# Fitting an antibody to a charged site on a Rothia protein

A surface crowded with charged side chains is a difficult place to bind, because a partner must make up for the water it displaces. This site, on a DUF2218 domain-containing protein from Rothia, mixes arginines, lysine and histidines with acidic and hydrophobic residues, mostly on helices. The binder is an antibody Fv. All structures and outcomes here are computed predictions, not laboratory measurements.

Target sequence: MTETPQENTAVPAENQPAENYPAAESLPVRQRAVVATDRPARYIKQLGSHMGRKLGTAELPDGIRLTFNRDGIFRGYGDLRETDGALVMEVRAESDEQAAHLADVLDRHLVRFGERDELTVNFEAVPAS

Starting design: VH: QVQLVQSGAEVKKPGASVKVSCKAFGYTFTDYYIHWVRQAPGQGLEWVGWIDDDDGDTNYAQKFQGRVTMTRDTSISTAYMELSRLRSDDTAVYYCARAPIEREAFDIWGQGTMVTVSS VL: DIQMTQSPSSVSASVGDRVTIACRASESRVTSVNWYQQRPGKAPQLLIYATTFLQSGVPSRFSGSGSGTDFTLTINSLQPEDFATYYCQQYYSLPITFGGGTKLEIK

Predicted starting complex, target first:
């Protein structure tokens, strides 16, 4: 796994300390779901608020990054982005098993928030390179 | 050292209410949910609901909606479950268990509180 | 509500045996389960979370697998302390639901 060229971590949202985690680009496993909704920004805010009380968060230009770091054990990232009027969720992890776990976390929390919208979430592997 | 300690056994008559406490030790109480799960004698596990110990948000199984109230007191790291209008089929051991938000896996359980409802 | 169907409901086995317990979800959206062990008179204890991950402190003879709606808990080299009832649990949708349990008796 190649070390990120960035030496310092992004400054997280106000209630999380800065930490030195692997660069997202260095994590070999990626899965992505494109969720059809007319309210992508609302869901990003809801998930970010809800999960950010307990996980690391950072702002992205078009959304947020969740850092799955409970008990000091880094498991990966979950990115929530608004792209072309859709909610795009992407997980990055060291292994297929961990990526599937993170994908499941995002899936079930989104579906619970969007119960009335009957959202469909289908994570698919993103090819390497 | 991480543990959940529940209040003692209760014997109640039909129509009464019971309030079970669950005190947390050895971890940051507000980082987790507390779930309540019951087990009737000789039966399997039945989920009652959860409370987010941070903001007090709750979700109850539909079967208990209107009869159960879950609360917490963060100053003493304690969660509570109150079940009202008890009937004989509410006789069960009631467990509290914690889970992190990203994983509804109950990694620490209380010892259980037997609630007996007898006419 | 999502139904979790466990089989067998009970099994007798000898120390050293390999035992497999199955759990099936009623909906294809369930892609992961947790497994618990409950010894007589005790609270349940987490064994496996997210289908394959071993909880800290759980012996390596326990393992989990599955895909789609079919999930398996495997105990290699059964030990006397493994006498217990085992439950699977889905957490995709609320209410959280458990399998009916599998009682494991040691011969």

H: and L: mark the binder's heavy and light chains, each numbered sequentially, and unprefixed residues belong to the target. Each candidate is made from the running best and compared with it.

## Candidate 1

Q: H:Glu104, in CDR-H3, forms salt bridges with Arg108 and Arg112. What does H:Glu104Trp do?

A: It underperforms in silico and yields no reliable pose. Tryptophan cannot balance the arginines' charge, which probably accounts for the loss.

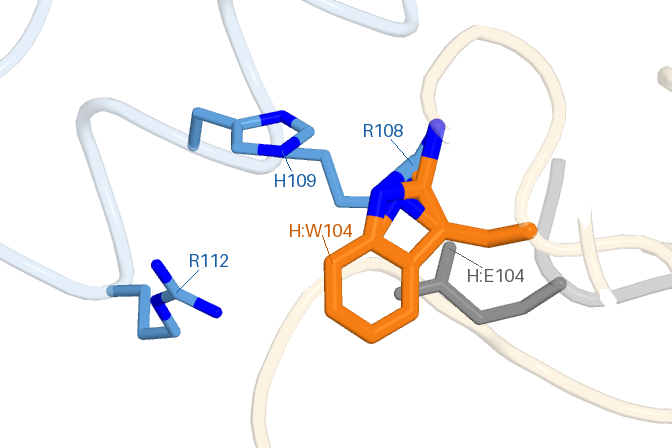
H:Glu104Trp near Arg108, His109 and Arg112, with the old side chain gray, the new one orange and target residues blue. In every panel, a dashed line is a polar contact in that particular model; the text goes by what most predictions agree on, which may be fewer bonds.

## Candidate 2

Q: H:Tyr32, in CDR-H1, rests against Arg70. How does H:Tyr32Arg fare?

A: The replacement is computed to be unfavorable, and the binder's placement becomes uncertain. A positive charge beside Arg70 may turn packing into repulsion.

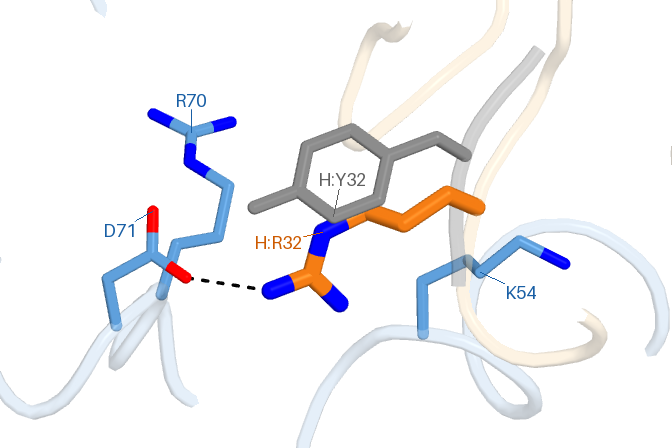
H:Tyr32Arg with Lys54, Arg70 and Asp71.

## Candidate 3

Q: H:Asp31 (CDR-H1) makes a backbone hydrogen bond to Arg70. H:Glu102 (CDR-H3) forms a salt bridge with Arg70, touches Phe68 and Val105, and has a backbone hydrogen bond to Arg108. L:Tyr91 (CDR-L3) lies against Arg108, with a backbone hydrogen bond to Arg112. What follows from H:Asp31Tyr/H:Glu102Tyr/L:Tyr91Trp?

A: It comes out behind in the prediction, without a dependable pose. Added bulk and lost negative charge are plausible causes, but no single replacement can be blamed.

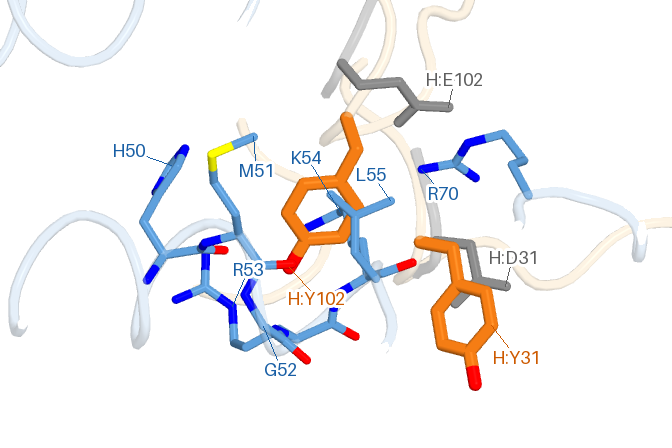
H:Glu102Tyr and H:Asp31Tyr laid onto the earlier design's pose, near Arg53, Lys54 and Arg70.

## Candidate 4

Q: H:Glu102 pairs with Arg70 beside hydrophobic Phe68 and Val105. What happens with H:Glu102Phe alone?

A: This candidate is predicted to bind more weakly and has no trustworthy pose. A ring might suit those hydrophobic neighbors, but apparently cannot make up for the salt bridge.

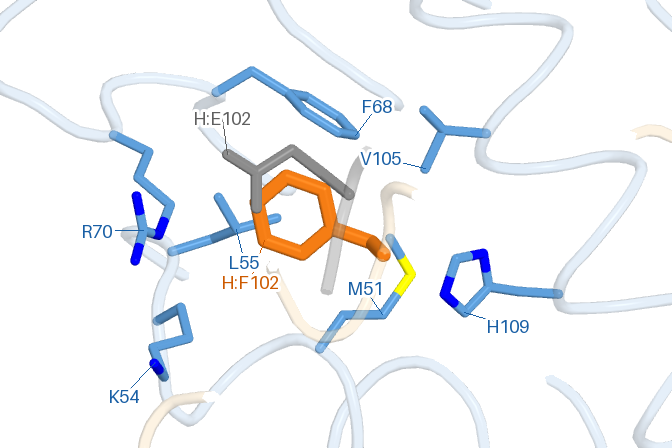
H:Glu102Phe among Leu55, Phe68, Arg70 and Val105.

## Candidate 5

Q: L:Thr52, in CDR-L2, only grazes Glu97. How does L:Thr52Val compare?

A: It outperforms the starting design in silico by a wide margin and becomes the running best. Valine settles against Glu97, perhaps because a methyl suits that side chain's carbon stem better than a hydroxyl does.

The gain may not be purely local. H:Asp31 replaces H:Asp52 in pairing with Lys54, and H:Asp54 now lies against Arg53, while H:Asp55 loses its salt bridge there.

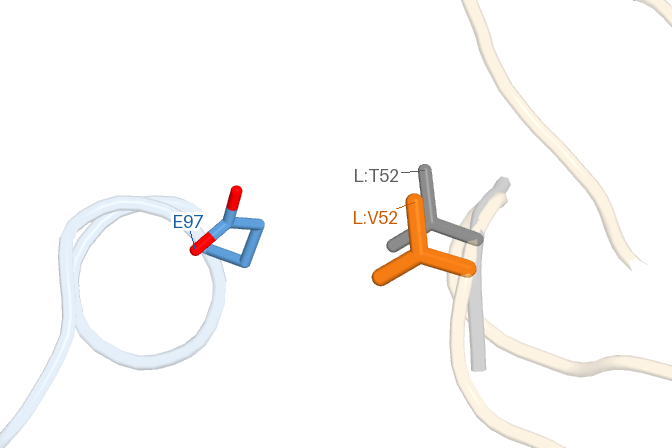
L:Thr52Val beside Glu97.

## Candidate 6

Q: In CDR-H2, H:Trp50 brushes Arg112 and H:Asp53 has no lasting target contact, while L:Tyr91 engages Arg108 and Arg112. What does H:Trp50Glu/H:Asp53Ala/L:Tyr91Val do?

A: The set is predicted to be advantageous and is carried forward. L:Val91 keeps the tyrosine's contacts, suggesting that the ring is dispensable. Neither new heavy-chain residue touches the target steadily, and L:Thr31 gains a hydrogen bond to Asp104. The credit cannot be assigned to any one replacement.

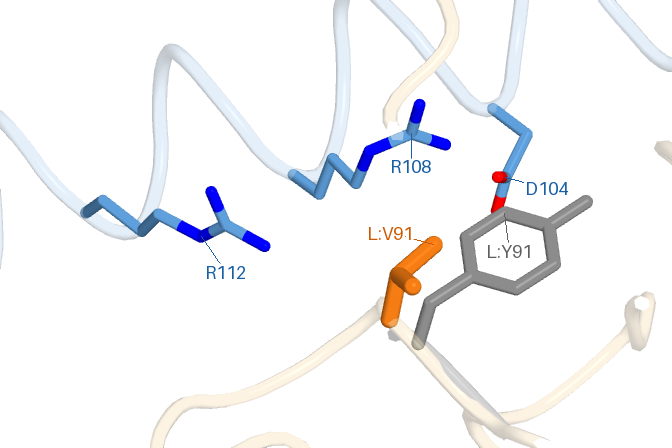
L:Tyr91Val with Asp104, Arg108 and Arg112.

## Candidate 7

Q: L:Arg29, in CDR-L1, forms a salt bridge with Asp107 and a hydrogen bond to the backbone of Val121. What comes of L:Arg29Val?

A: It is predicted to be tolerated, leaving the running best unchanged. Valine merely skims Asp104, but L:Val30 now meets that residue, and L:Ser32 gains hydrogen bonds to Asp104 and Arg108. These neighbors may offset the lost arginine contacts.

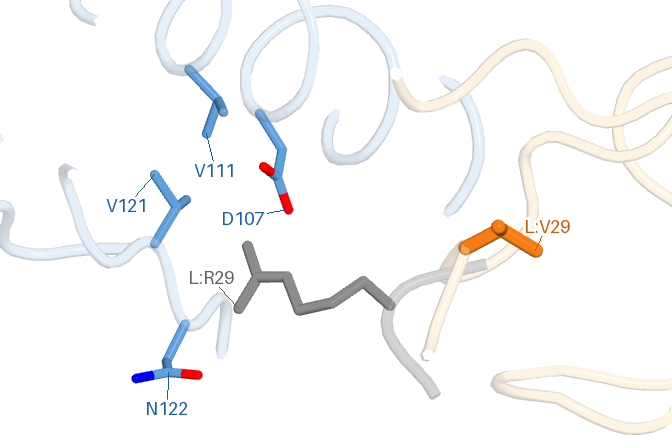
L:Arg29Val near Asp107, Val111 and Val121.

## Candidate 8

Q: L:Thr31, in CDR-L1, hydrogen-bonds to Asp104. How does L:Thr31Ile fare?

A: It comes out about level in the prediction and is not kept. Isoleucine leans on Asp104, so packing seems to compensate for the hydrogen bond.

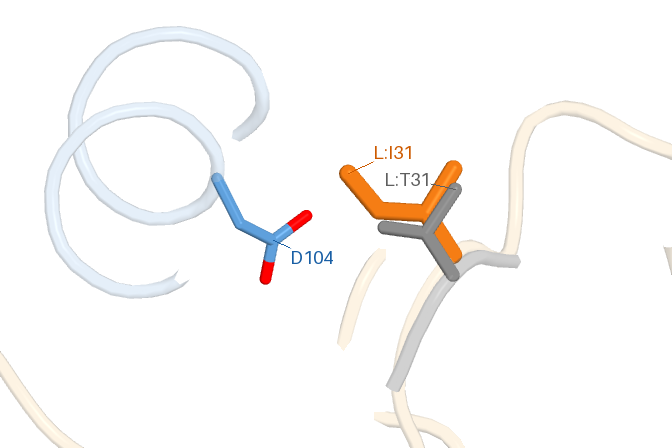
L:Thr31Ile beside Asp104.

## Candidate 9

Q: L:Ala50, in CDR-L2, sits against His101. What is the effect of L:Ala50Tyr?

A: It underperforms in silico. Tyrosine reaches Ala100, His101 and Asp104 and hydrogen-bonds to the Ala100 backbone, yet L:Val91 loses its packing against Arg108 and L:Tyr92 lets go of Asp107. The larger ring may push CDR-L3 away from the target helix.

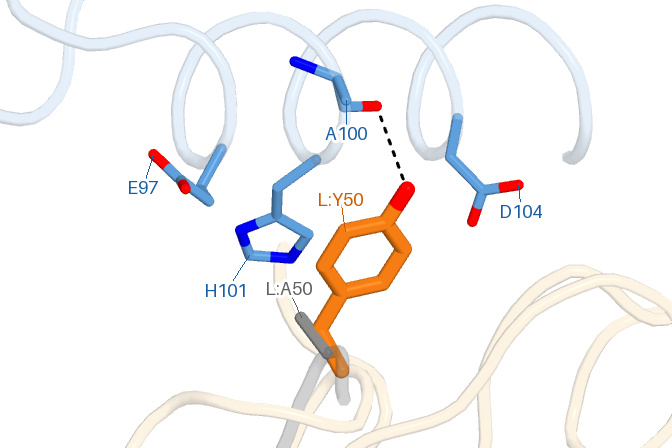
L:Ala50Tyr with Glu97, Ala100, His101 and Asp104.

## Candidate 10

Q: H:Glu102 touches Phe68, pairs with Arg70 and keeps its backbone hydrogen bond to Arg108. What does H:Glu102Leu do?

A: It is predicted to be severely damaging. Leucine contacts Phe68 and His101, but the salt bridge disappears, and H:Pro100 also parts from Arg70. The glutamate's charge likely helps hold that arginine against CDR-H3.

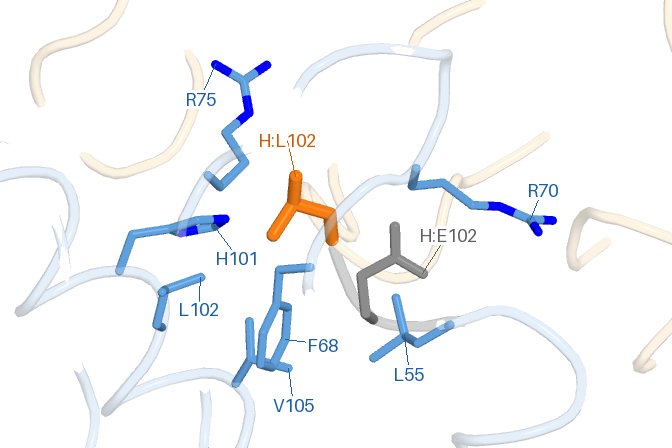
H:Glu102Leu among Phe68, Arg70, His101 and Val105.

## Candidate 11

Q: L:Thr31 still hydrogen-bonds to Asp104. How does L:Thr31Lys compare?

A: It is computed to be favorable and becomes the running best. Lysine makes only glancing contact with Asp104, though longer-range charge attraction could explain why it helps where isoleucine does not. Elsewhere, H:Thr30 gains a backbone hydrogen bond to Lys54 and H:Tyr32 bonds to Asp71, while H:Tyr33 loses its bond to His50.

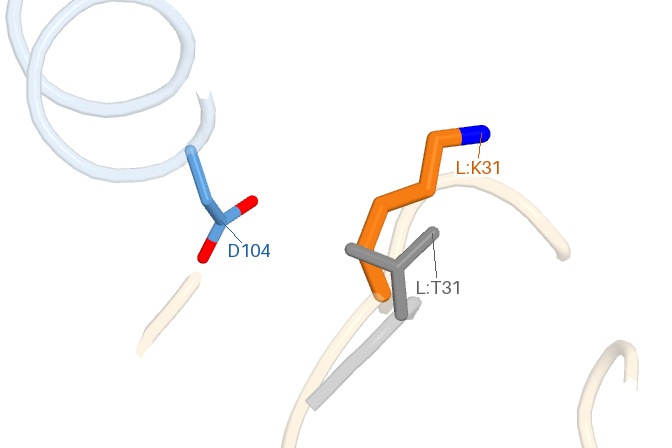
L:Thr31Lys beside Asp104.

## Candidate 12

Q: L:Ile96, in CDR-L3, makes no persistent contact with the target. What happens with L:Ile96Met?

A: It comes out ahead in the prediction and is retained. Methionine also lacks a steady target contact. H:Glu102 gains a backbone hydrogen bond to His101 and L:Tyr92 loses one to Arg112, but these shifts do not clearly explain the result.

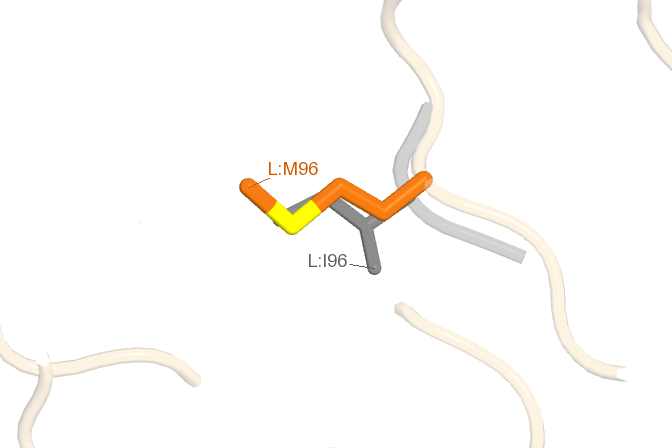
L:Ile96Met, with no target residue close enough to draw.

## Candidate 13

Q: H:Asp54 (CDR-H2) grazes Arg53 and Lys54. In CDR-H3, H:Ile101 nestles among His50, Met51, Lys54 and His109, while H:Arg103 lies near like-charged Arg75 and makes a backbone hydrogen bond to Arg108. What follows from H:Asp54Leu/H:Ile101Val/H:Arg103Gly?

A: The combination is predicted to bind more weakly. Leucine rests on Arg53, valine keeps Lys54 and His109 but no longer reaches His50 or Met51, and glycine hardly meets the target. Lost CDR-H3 contacts may outweigh any relief from repulsion, although the separate effects are unknown.

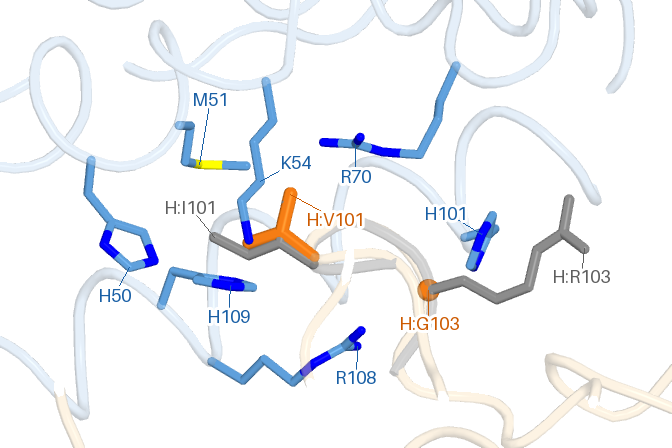
H:Ile101Val and H:Arg103Gly with His50, Met51, Arg108 and His109.

## Candidate 14

Q: L:Ser32, in CDR-L1, hydrogen-bonds to Asp104. What does L:Ser32Asn change?

A: It is computed to be roughly neutral and is not adopted. Asparagine also bonds to Asp104, suggesting that either small polar side chain serves.

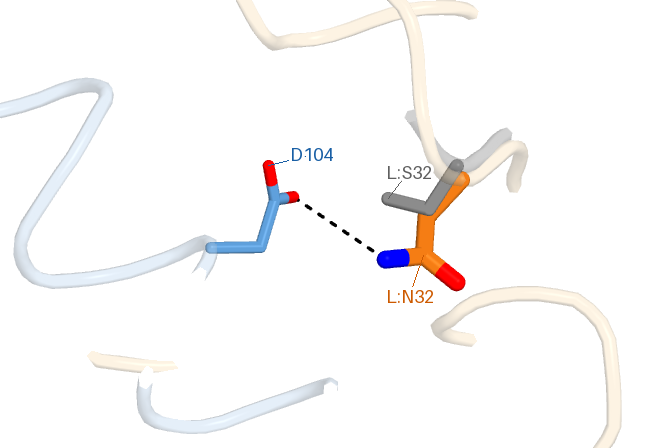
L:Ser32Asn beside Asp104.

## Candidate 15

Q: H:Glu102 now touches Leu55 and Phe68, pairs with Arg70 and has a backbone hydrogen bond to His101. How does H:Glu102Ala fare?

A: It comes out far behind in the prediction. Alanine contacts His109 instead, taking over the backbone hydrogen bond from H:Ile101, which also loses His50 and Met51. Without the glutamate's anchoring charge, the loop appears to slip.

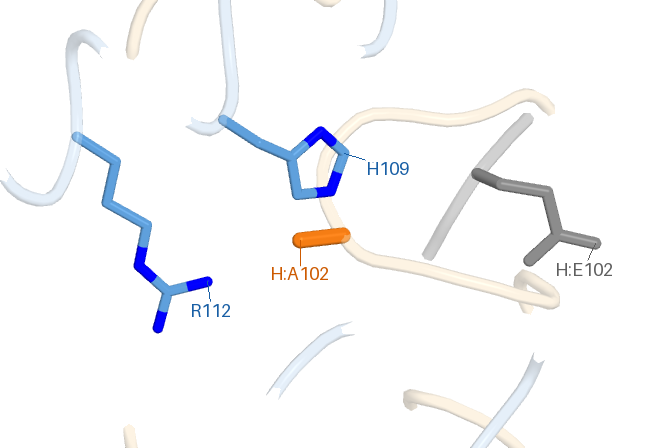
H:Glu102Ala near His109 and Arg112, with the old binder laid onto the new pose.

## The resulting design

Candidate 12 is the overall best and far outperforms the starting design in silico. It carries H:Trp50Glu/H:Asp53Ala/L:Thr31Lys/L:Thr52Val/L:Tyr91Val/L:Ile96Met, and its interface is predicted with confidence.

Final sequence: VH: QVQLVQSGAEVKKPGASVKVSCKAFGYTFTDYYIHWVRQAPGQGLEWVGEIDADDGDTNYAQKFQGRVTMTRDTSISTAYMELSRLRSDDTAVYYCARAPIEREAFDIWGQGTMVTVSS VL: DIQMTQSPSSVSASVGDRVTIACRASESRVKSVNWYQQRPGKAPQLLIYATVFLQSGVPSRFSGSGSGTDFTLTINSLQPEDFATYYCQQVYSLPMTFGGGTKLEIK

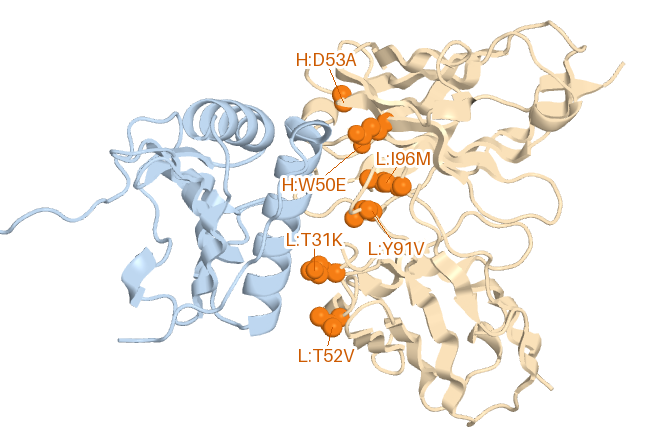
The final complex, with the target pale blue, the binder pale orange and side chains that differ from the start as orange spheres.

## What this target wants

The predictions favor a CDR-H3 that meets the target's arginines with acidic side chains: H:Glu102 for Arg70, and H:Glu104 for Arg108 and Arg112. The evidence is strongest at H:Glu102, where every candidate that replaces it falls behind. H:Ile101 supplies hydrophobic packing, H:Tyr32 lays a ring against Arg70, and H:Asp52 and H:Asp55 pair with Lys54 and Arg53.

On the light chain, the predictions favor compact nonpolar residues, L:Ala50 and L:Val52, against His101 and Glu97. Near Asp104 they favor L:Lys31, and serine or asparagine serves at the next position. L:Val91, L:Tyr92 and L:Leu94 cover the helix from Asp107 to Arg112.

They argue against trading the CDR-H3 glutamates for hydrophobic residues, placing a positive charge beside Arg70, or adding a bulky ring at L:Ala50, even when it makes new contacts of its own.